**Nanobody variants against the RNA-binding protein KhpA: what each substitution does at the interface**

Target, KhpA from the Terrabacteria group (possibly one domain of it): MTDADPDLTPEIDEQVASSDADPVERLSGLVSYLAANLVDEPDTVRVDAERRGQNVHLSLRVPETELGKVIGRQGRIARAMRTALMIAGSRHHVRATLDIEG
Starting binder, a nanobody of 122 residues: EVQLQASGGGLVQAGGSLRLSCAASGSNYRIFSAAWYRQSPGKERELVAKSSLLSTKYADSVKGRFTISNDAAKNTVDLQMNSLKPEDTAVYYCNALFQKRSGRLLYLLNVWGQGTQVTVSS

A model of the two together, with the target as the first chain:
Amino acid sequence: MTDADPDLTPEIDEQVASSDADPVERLSGLVSYLAANLVDEPDTVRVDAERRGQNVHLSLRVPETELGKVIGRQGRIARAMRTALMIAGSRHHVRATLDIEG
Amino acid sequence: EVQLQASGGGLVQAGGSLRLSCAASGSNYRIFSAAWYRQSPGKERELVAKSSLLSTKYADSVKGRFTISNDAAKNTVDLQMNSLKPEDTAVYYCNALFQKRSGRLLYLLNVWGQGTQVTVSS
Repeated sequence: MTDADPDLTPEIDEQVASSDADPVERLSGLVSYLAANLVDEPDTVRVDAERRGQNVHLSLRVPETELGKVIGRQGRIARAMRTALMIAGSRHHVRATLDIEG
Repeated sequence: EVQLQASGGGLVQAGGSLRLSCAASGSNYRIFSAAWYRQSPGKERELVAKSSLLSTKYADSVKGRFTISNDAAKNTVDLQMNSLKPEDTAVYYCNALFQKRSGRLLYLLNVWGQGTQVTVSS
């Protein structure tokens, strides 16, 4: 069995950072993807994520003018995003929470 | 830094086909969504096709003739244009949304490619 040896890491690309197992990367990517498809100016989207033990807290920030698009009428879109995050988080054995700020 | 390079434009007779391709350069980026726009002289830029997770959208004038596709593994966004008409003559621009991480912060980068001329002769 011969696999890639990390001792050969003079490569510019950090291959260990591309793992599919990182819940913070996966969950923050999901939030940014969803928000980018909801707002008019997606390059204003910011997602901060912090893991403490089995909890991952994400903060989605968009300008005030975009806020209604990510929240939706009666909060329907925000609830759908939180549900998607909860399901995705359980696959990675973490509890995901989401704040949406303007 | 990430850049988009468009190719595939040119001169074609009406009824012909062209395939536009937009290649991303750089590393450690993924394409989230992608679009092609076009602009004819004296007219405003218009959306031709947009591909995202939730939907693929086409301008009414190109439905059934154009197909957008993207390959996230190759970082390309293609537009297959069939049954071309003189009214399709325009400069075509690709646009893509990339994901970038800086520490805890994940943000998106909206990038435009240079235009590529498509000319359809009758």

KhpA is a small bacterial protein that binds RNA through a KH domain. Everything below, the ranking of the variants as well as the structures, is computed, and nothing has been measured in the lab. Numbering runs straight along each chain, not by an antibody scheme.

The starting nanobody sits on a mixed surface. Helices of the target supply Glu25, Ser28, Ser32, Tyr33, Pro42 and Asp43, a loop supplies Val45, and strands supply Arg46, Val47, Asp48, Ala49 and Glu50. There is thus a greasy area around Tyr33, Pro42 and Val45, with acidic residues near it and one exposed arginine. In the binder, Phe32 in CDR1 and Leu53 in CDR2 cover the target's Tyr33, while CDR3 reaches the rest. Each variant below is built on the template, meaning the best design so far.

The first variant has glycine in place of Ser52, a CDR2 residue that only grazes the target's Tyr33. Benchmarked against the template, it ranks about equally for predicted binding, and the template stays as it was. Gly52 still only grazes Tyr33, although the modelled pose shifts. The old side chain was doing little here, which may be why its removal costs little.

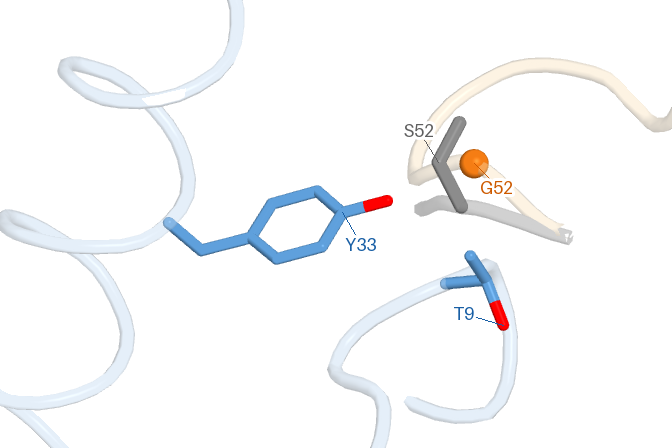
Close-up of glycine (orange) in place of Ser52 (gray), with the old binder laid onto the new pose and the target's Thr9 and Tyr33 in blue. These views use one predicted model apiece and draw its polar contacts as dashes; the text follows the consensus of the predictions, so the two can differ.

The next variant combines arginine in place of Ser27, valine in place of Phe32 and leucine in place of Arg104. Ser27 has no steady contact with the target and Phe32 lies against its Ser32 and Tyr33. Arg104 forms salt bridges with the target's Asp48 and Glu50 and hydrogen bonds with Ala49. The variant is predicted to bind the target far worse, so the template is unchanged. None of the new side chains is placed reliably. Leucine can offer neither charge nor a side-chain hydrogen bond to the acidic pair, a possible cause, but the three changes cannot be separated.

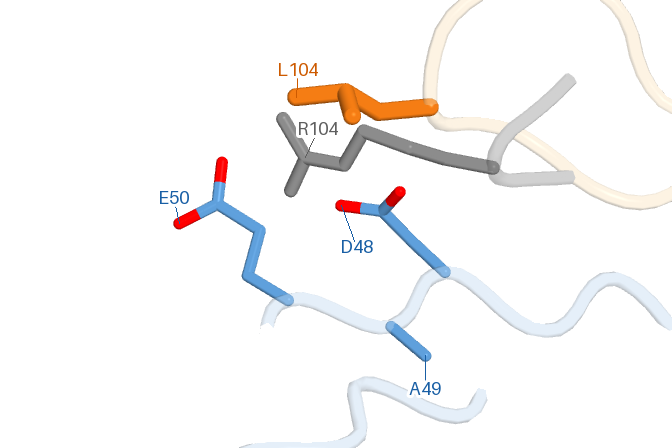
Close-up of leucine in place of Arg104, with the target's Asp48, Ala49 and Glu50.

Another triple variant puts tyrosine in place of Leu53, methionine in place of Leu97 and glutamate in place of Asn110. Leu53 packs against the target's Tyr33 and hydrogen-bonds to it through its backbone, Leu97 rests on Pro42, and Asn110 lies against Asp43. It is binding to the target that is assessed, and this variant is predicted to bind less strongly than the template, which is kept. The model gives no dependable position for the new residues, so the contacts do not show which substitution matters.

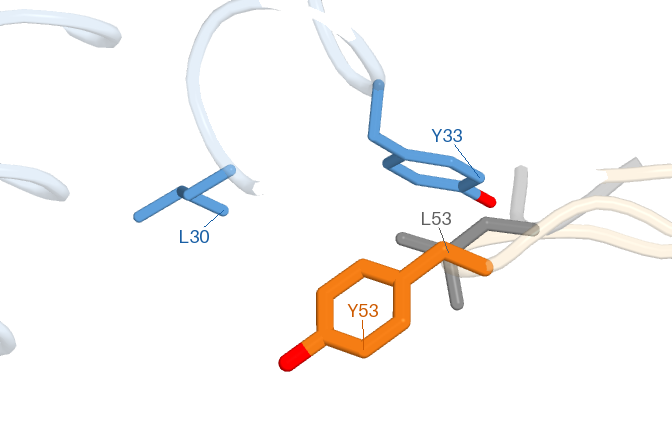
Close-up of tyrosine in place of Leu53, with the target's Leu30 and Tyr33.

Next come isoleucine in place of Leu97, lysine in place of Arg101 and arginine in place of Tyr107. Leu97 touches the target's Pro42, Arg101 packs on Glu25 and hydrogen-bonds to Ser28, and Tyr107 lies on Arg46. Benchmarked against the template, the variant ranks far lower for predicted binding and is dropped. Its interface cannot be read with any certainty. Arg107 would bring a positive charge towards the target's own Arg46, which may hurt, though the other two substitutions could share the blame.

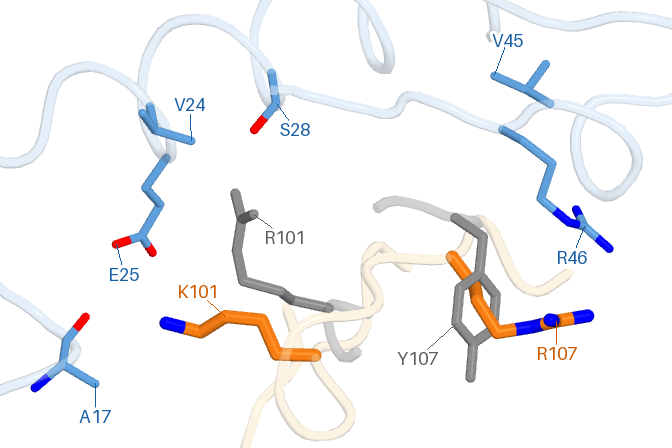
Close-up of lysine in place of Arg101 and arginine in place of Tyr107, with the variant laid onto the earlier design's pose and the target's Ala17, Val24, Glu25, Ser28, Val45 and Arg46.

A single substitution follows, tyrosine in place of Leu106. The leucine packs on the target's Ser28, and its backbone hydrogen-bonds with that of Val47. The variant is predicted to bind the target better and becomes the template. Tyr106 keeps the backbone bond and now covers Glu25, Ser28 and Ala49. As the pose shifts, the binder's Arg101 exchanges its hydrogen bond to Ser28 for a salt bridge with Glu25. The larger aromatic side chain probably helps by covering more of the target.

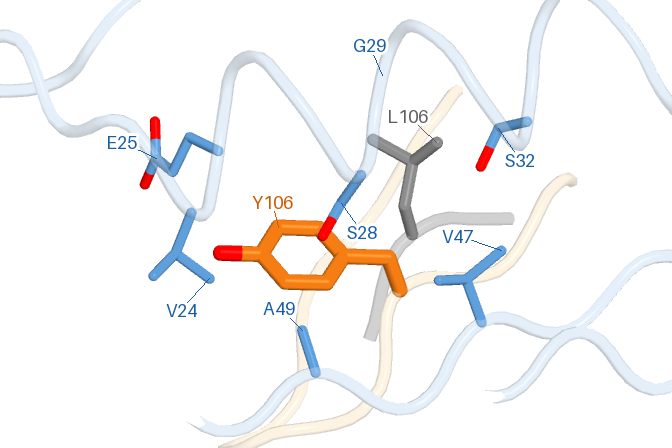
Close-up of tyrosine in place of Leu106, with the target's Val24, Glu25, Ser28, Gly29, Ser32, Val47 and Ala49.

The next variant carries leucine in place of Arg30, glutamine in place of Leu54 and serine in place of Leu105. In the template, Arg30 packs on the target's Val16, Leu54 packs on Tyr33 and hydrogen-bonds to it through its backbone, and Leu105 packs on Arg46. Assessed for binding to the target, the variant is predicted to bind far less strongly than the template, which remains. The new side chains have no trustworthy placement. Gln54 and Ser105 both replace greasy side chains with polar ones, a plausible but unproven cause.

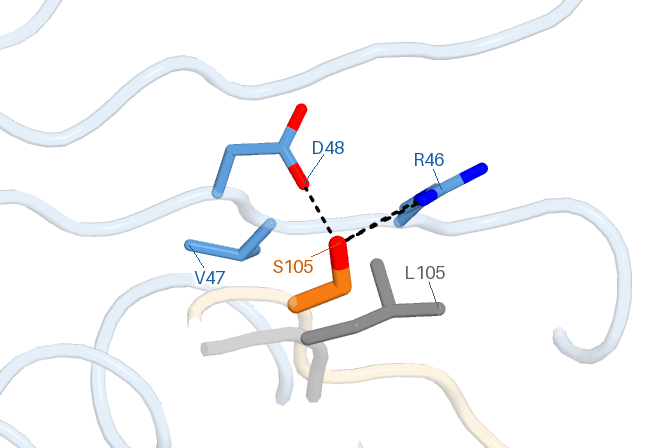
Close-up of serine in place of Leu105, with the target's Arg46, Val47 and Asp48.

Now leucine stands in place of Phe32, which packs on the target's Gly29, Ser32 and Tyr33. Benchmarked against the template, this variant ranks higher for predicted binding and becomes the new template. Leu32 touches the same three residues in a shifted pose. Around it, the binder's Ser33 now packs on the target's Tyr33 and Ser52 hydrogen-bonds to it, while Leu97 and Leu108 leave Pro42 and Asn110 no longer packs on Asp43. Perhaps the smaller leucine leaves its neighbours more room at Tyr33.

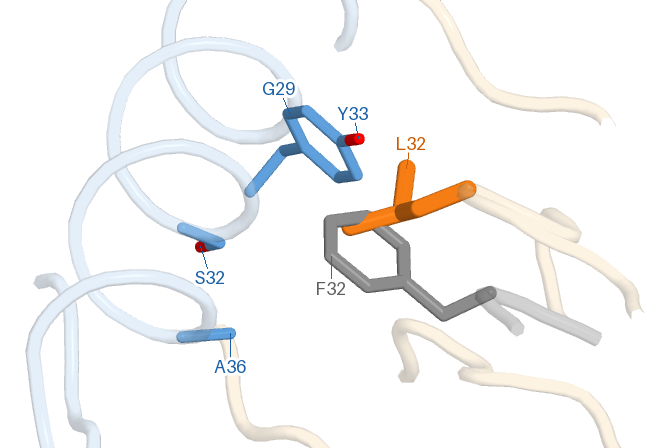
Close-up of leucine in place of Phe32, with the target's Gly29, Ser32, Tyr33 and Ala36.

Tyrosine in place of Leu108 is tried alone. The leucine sits against the target's Ser32 and Val45. The variant is predicted to bind the target far worse, and the template is retained. No reliable position emerges for Tyr108. A bulkier side chain with a polar hydroxyl may not suit the space that leucine fills.

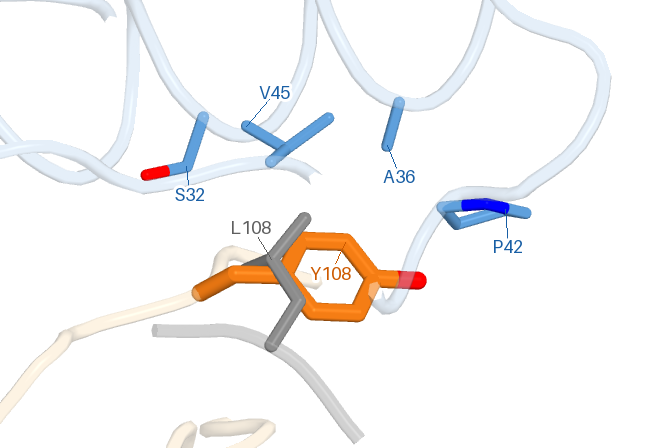
Close-up of tyrosine in place of Leu108, with the target's Ser32, Ala36, Pro42 and Val45.

The following variant has leucine in place of Lys50, tyrosine in place of Leu105 and aspartate in place of Leu108. Lys50 only brushes the target's Asn37, Leu105 packs on Arg46, and Leu108 on Ser32 and Val45. By predicted binding to the target, this variant is far weaker than the template, which stands. Its contacts are too uncertain to interpret. A charged aspartate is a poor match for greasy Val45, which may contribute, but the three substitutions came together.

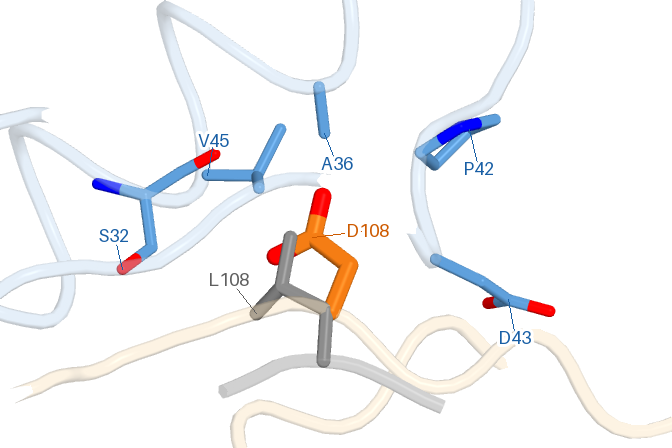
Close-up of aspartate in place of Leu108, with the variant laid onto the earlier design's pose and the target's Ser32, Ala36, Pro42, Asp43 and Val45.

Four substitutions come next: histidine in place of Arg30, lysine in place of Leu54, isoleucine in place of Leu105 and valine in place of Leu108. Arg30 now hydrogen-bonds to the backbone of the target's Glu25, near the like-charged Arg26. Leu54 packs on Tyr33, Leu105 on Arg46, and Leu108 on Ser32 and Val45. Benchmarked against the template, the variant ranks far lower for predicted binding and is set aside. Val108 actually packs well, on Ser32, Ala36, Pro42 and Val45. His30 only grazes Glu25, however, Lys54 finds no steady partner, and Ile105 moves to Asp48. The loss may lie in those weakened contacts, but no single substitution can be blamed.

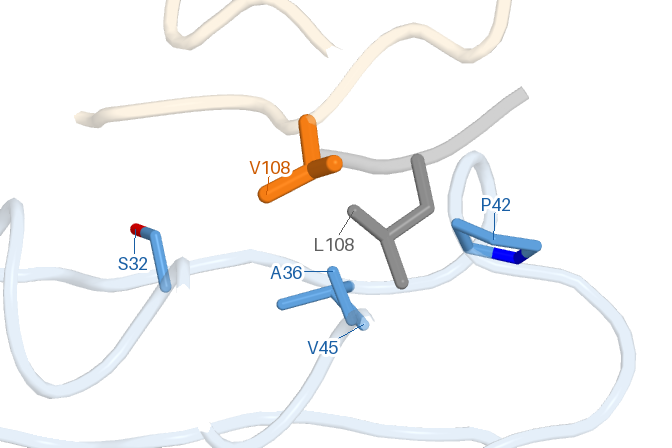
Close-up of valine in place of Leu108, with the target's Ser32, Ala36, Pro42 and Val45.

Phenylalanine in place of Asn110 is a single change at a residue whose backbone hydrogen-bonds to the target's Asp43. The variant is predicted to bind the target worse, so the template does not change. Phe110 makes no lasting contact. A large greasy ring probably gains little beside a charged aspartate.

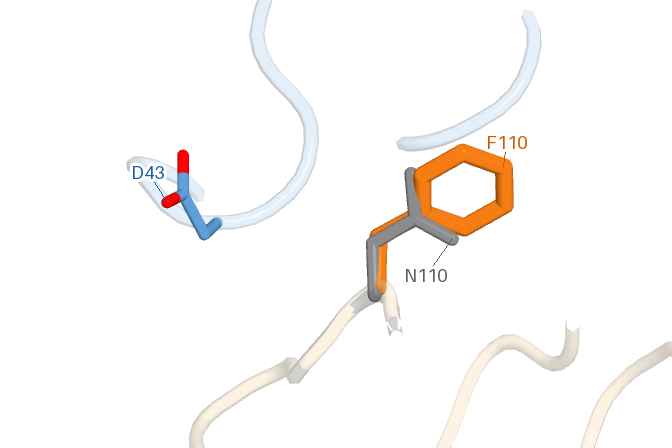
Close-up of phenylalanine in place of Asn110, with the target's Asp43.

Threonine in place of Leu32 is also tested alone. The leucine packs on the target's Gly29, Ser32 and Tyr33. For binding to the target, the variant is predicted to be weaker than the template, which is kept. Thr32 merely skims Tyr33, and the binder's Ser33 loses its packing there, although Leu97 regains Pro42. The shorter, more polar side chain likely covers too little of the target.

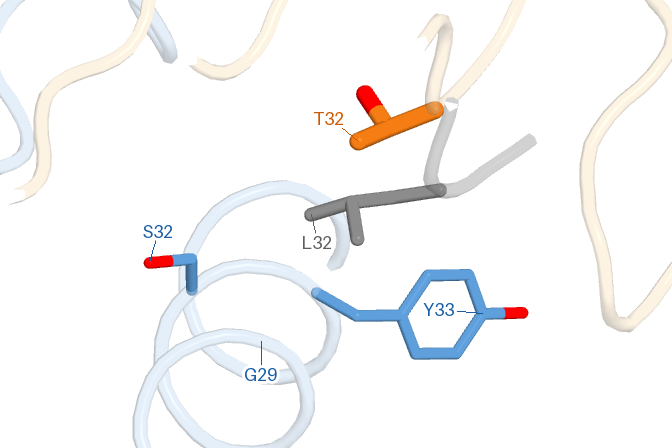
Close-up of threonine in place of Leu32, with the target's Gly29, Ser32 and Tyr33.

Three prolines then go in together, in place of Ser33, Leu53 and Leu108. The first two residues pack on the target's Tyr33, the third on Ser32 and Val45. Benchmarked against the template, this variant ranks far lower for predicted binding and is not carried forward. Pro33 loses its contact, Pro53 hardly meets Tyr33, and Pro108 keeps only Val45. The hydrogen bond from the binder's Ser52 to Tyr33 also goes. Proline's rigidity may disturb the loops, but the three effects cannot be told apart.

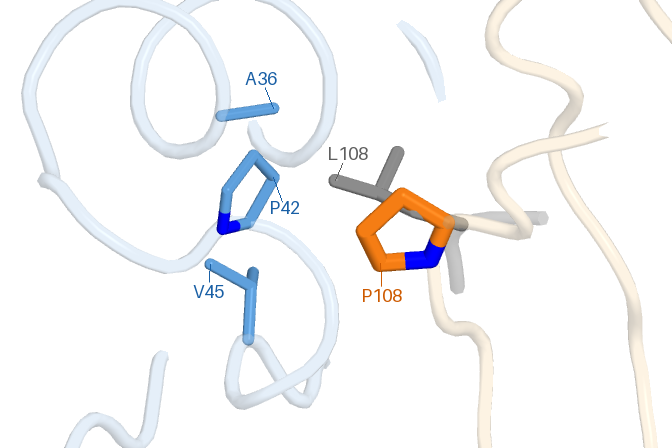
Close-up of proline in place of Leu108, with the old binder laid onto the new pose and the target's Ala36, Pro42 and Val45.

Another triple variant has leucine in place of Phe98, threonine in place of Arg104 and tyrosine in place of Leu109. Phe98 has no steady contact, Arg104 holds the target's Asp48 and Glu50 by salt bridges, and Leu109 just grazes Asp43. The variant is predicted to bind the target better, and all three substitutions enter the template. Thr104 gives up the salt bridges but hydrogen-bonds to Asp48, keeps its backbone bond with Ala49 and packs on Glu50. Elsewhere the binder's Leu97 gains Tyr33 and Ala36. The contacts do not say which substitution brings the gain.

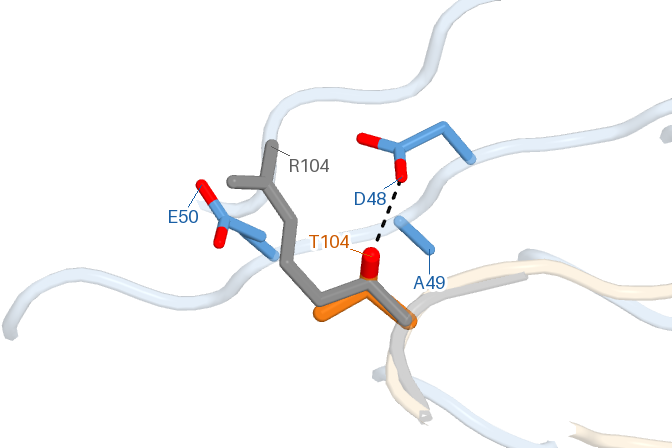
Close-up of threonine in place of Arg104, with the target's Asp48, Ala49 and Glu50.

Threonine in place of Tyr107 is tried by itself. The tyrosine packs on the target's Arg46. For binding to the target, this variant is predicted to be far weaker than the template, which stays. Thr107 scarcely touches Arg46, the pose shifts, and the binder's Leu105 and Asn110 lose their packing on Asp48 and Pro42. In this setting the smaller side chain probably leaves Arg46 poorly covered.

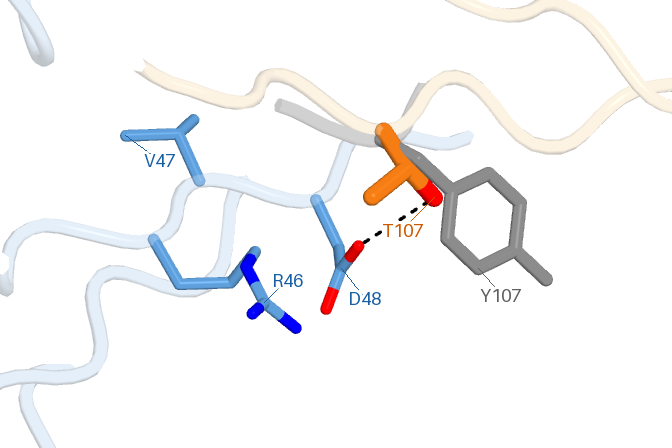
Close-up of threonine in place of Tyr107, with the old binder laid onto the new pose and the target's Arg46, Val47 and Asp48.

The next variant combines tyrosine in place of Arg30, threonine in place of Ser52, valine in place of Leu53 and asparagine in place of Leu108. Arg30 hydrogen-bonds to the backbone of the target's Glu25, Ser52 hydrogen-bonds to Tyr33, Leu53 packs on Gly29 and Tyr33, and Leu108 on Ser32 and Val45. Benchmarked against the template, it ranks far lower for predicted binding and goes no further. The new side chains cannot be placed with confidence. Polar Asn108 may suit Val45 poorly, but any of the four could matter.

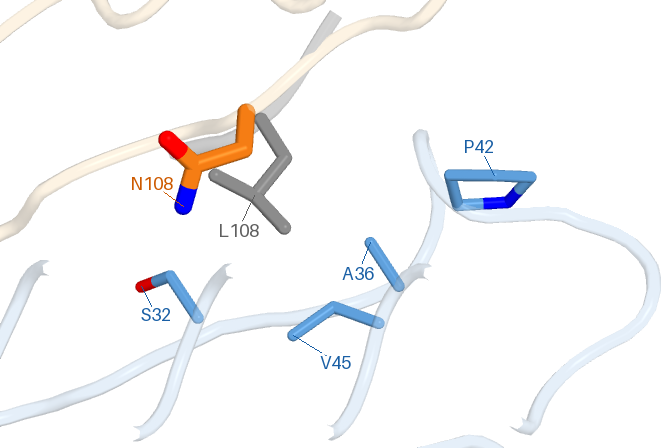
Close-up of asparagine in place of Leu108, with the variant laid onto the earlier design's pose and the target's Ser32, Ala36, Pro42 and Val45.

Four more substitutions follow: isoleucine in place of Tyr29, threonine in place of Tyr107, arginine in place of Tyr109 and aspartate in place of Asn110. Tyr29 has no steady contact, Tyr107 packs on the target's Arg46, Tyr109 grazes Asp43, and Asn110 packs on Pro42 with a backbone hydrogen bond to Asp43. The variant is predicted to bind the target better, and all four are carried forward. This time Thr107 does pack on Arg46, and the binder's Gln99 gains a hydrogen bond to Ser28. Ile29, Arg109 and Asp110 have no steady contact, so the contacts leave the gain largely unexplained.

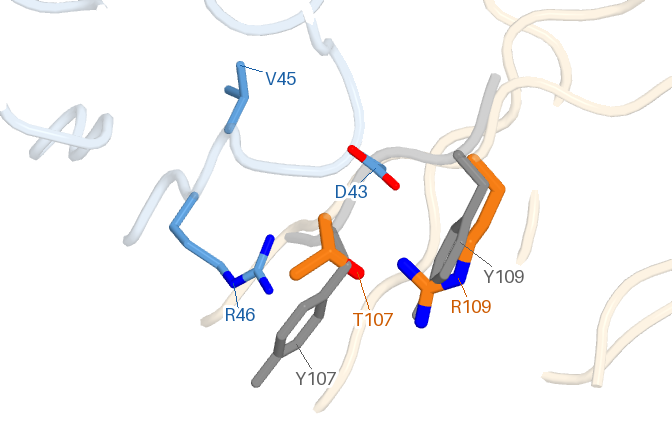
Close-up of threonine in place of Tyr107 and arginine in place of Tyr109, with the target's Asp43, Val45 and Arg46.

The last variant has glutamine in place of Arg30, isoleucine in place of Leu54 and asparagine in place of Thr107. Arg30 forms a salt bridge with the target's Glu25, Leu54 packs on Tyr33, and Thr107 on Arg46. Assessed for binding to the target, the variant is predicted to bind less strongly than the template, which is therefore final. Asn107 adds a hydrogen bond to Arg46, but Gln30 and Ile54 barely meet their partners. Losing the positive charge opposite Glu25 is a likely cost, though not an isolated one.

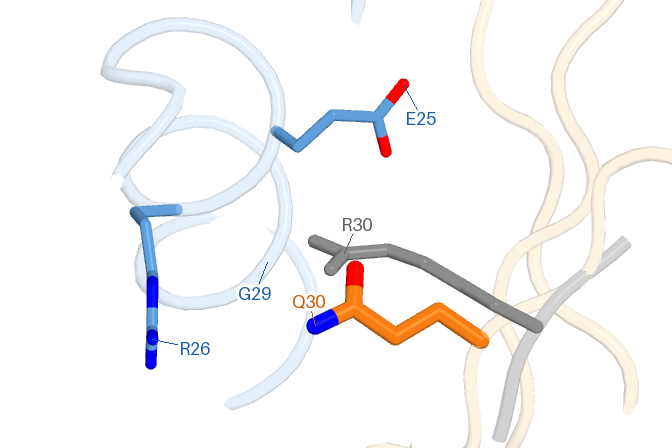
Close-up of glutamine in place of Arg30, with the target's Glu25, Arg26 and Gly29.

The best design overall is the template that came out of the Ile29, Thr107, Arg109 and Asp110 variant, which also carries Leu32, Leu98, Thr104 and Tyr106. It is predicted to bind far better than the starting nanobody.

Final binder: EVQLQASGGGLVQAGGSLRLSCAASGSNIRILSAAWYRQSPGKERELVAKSSLLSTKYADSVKGRFTISNDAAKNTVDLQMNSLKPEDTAVYYCNALLQKRSGTLYTLRDVWGQGTQVTVSS

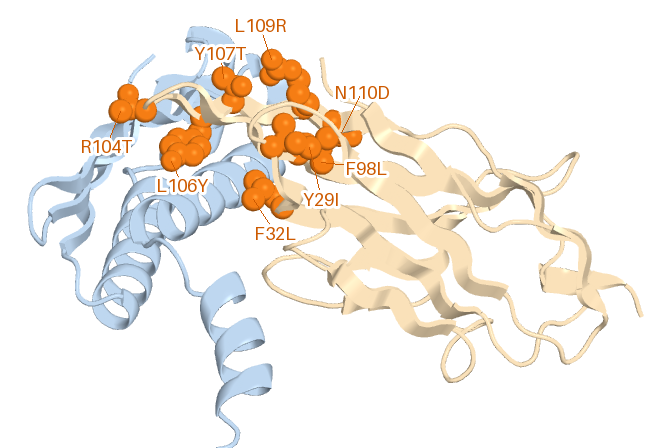
The whole final complex, with the target in pale blue, the binder in pale orange and the side chains that differ from the start as orange spheres.

For this target, the predictions favor a greasy centre with polar and charged contacts around it. The clearest evidence comes from single substitutions. Position 106 favors tyrosine over leucine, and it reaches the target's Val24, Glu25, Ser28 and Ala49. Position 32 favors leucine over both phenylalanine and threonine, against Gly29, Ser32 and Tyr33. Position 108 favors leucine over tyrosine, against Ser32, Ala36, Pro42 and Val45. Other replacements at 108 also fared badly, but only in company, and valine there still packed well.

Elsewhere the advice is more tentative. Arginine at 30 and 101 pairs with the target's Glu25, and leucines at 53, 54 and 105 cover Tyr33 and Arg46. Every replacement at these positions sat in a losing group, so none is condemned on its own. At 104, a side chain that can hydrogen-bond to Asp48 seems useful, and the arginine's charge does not appear essential. Position 107 depends on its surroundings, since threonine there loses badly alone yet belongs to a winning group. At 110, phenylalanine is best avoided, while aspartate is tolerated in the final design without touching the target. Glycine at 52 made little difference at the start, but serine there later bonds to Tyr33, so that early result may no longer hold.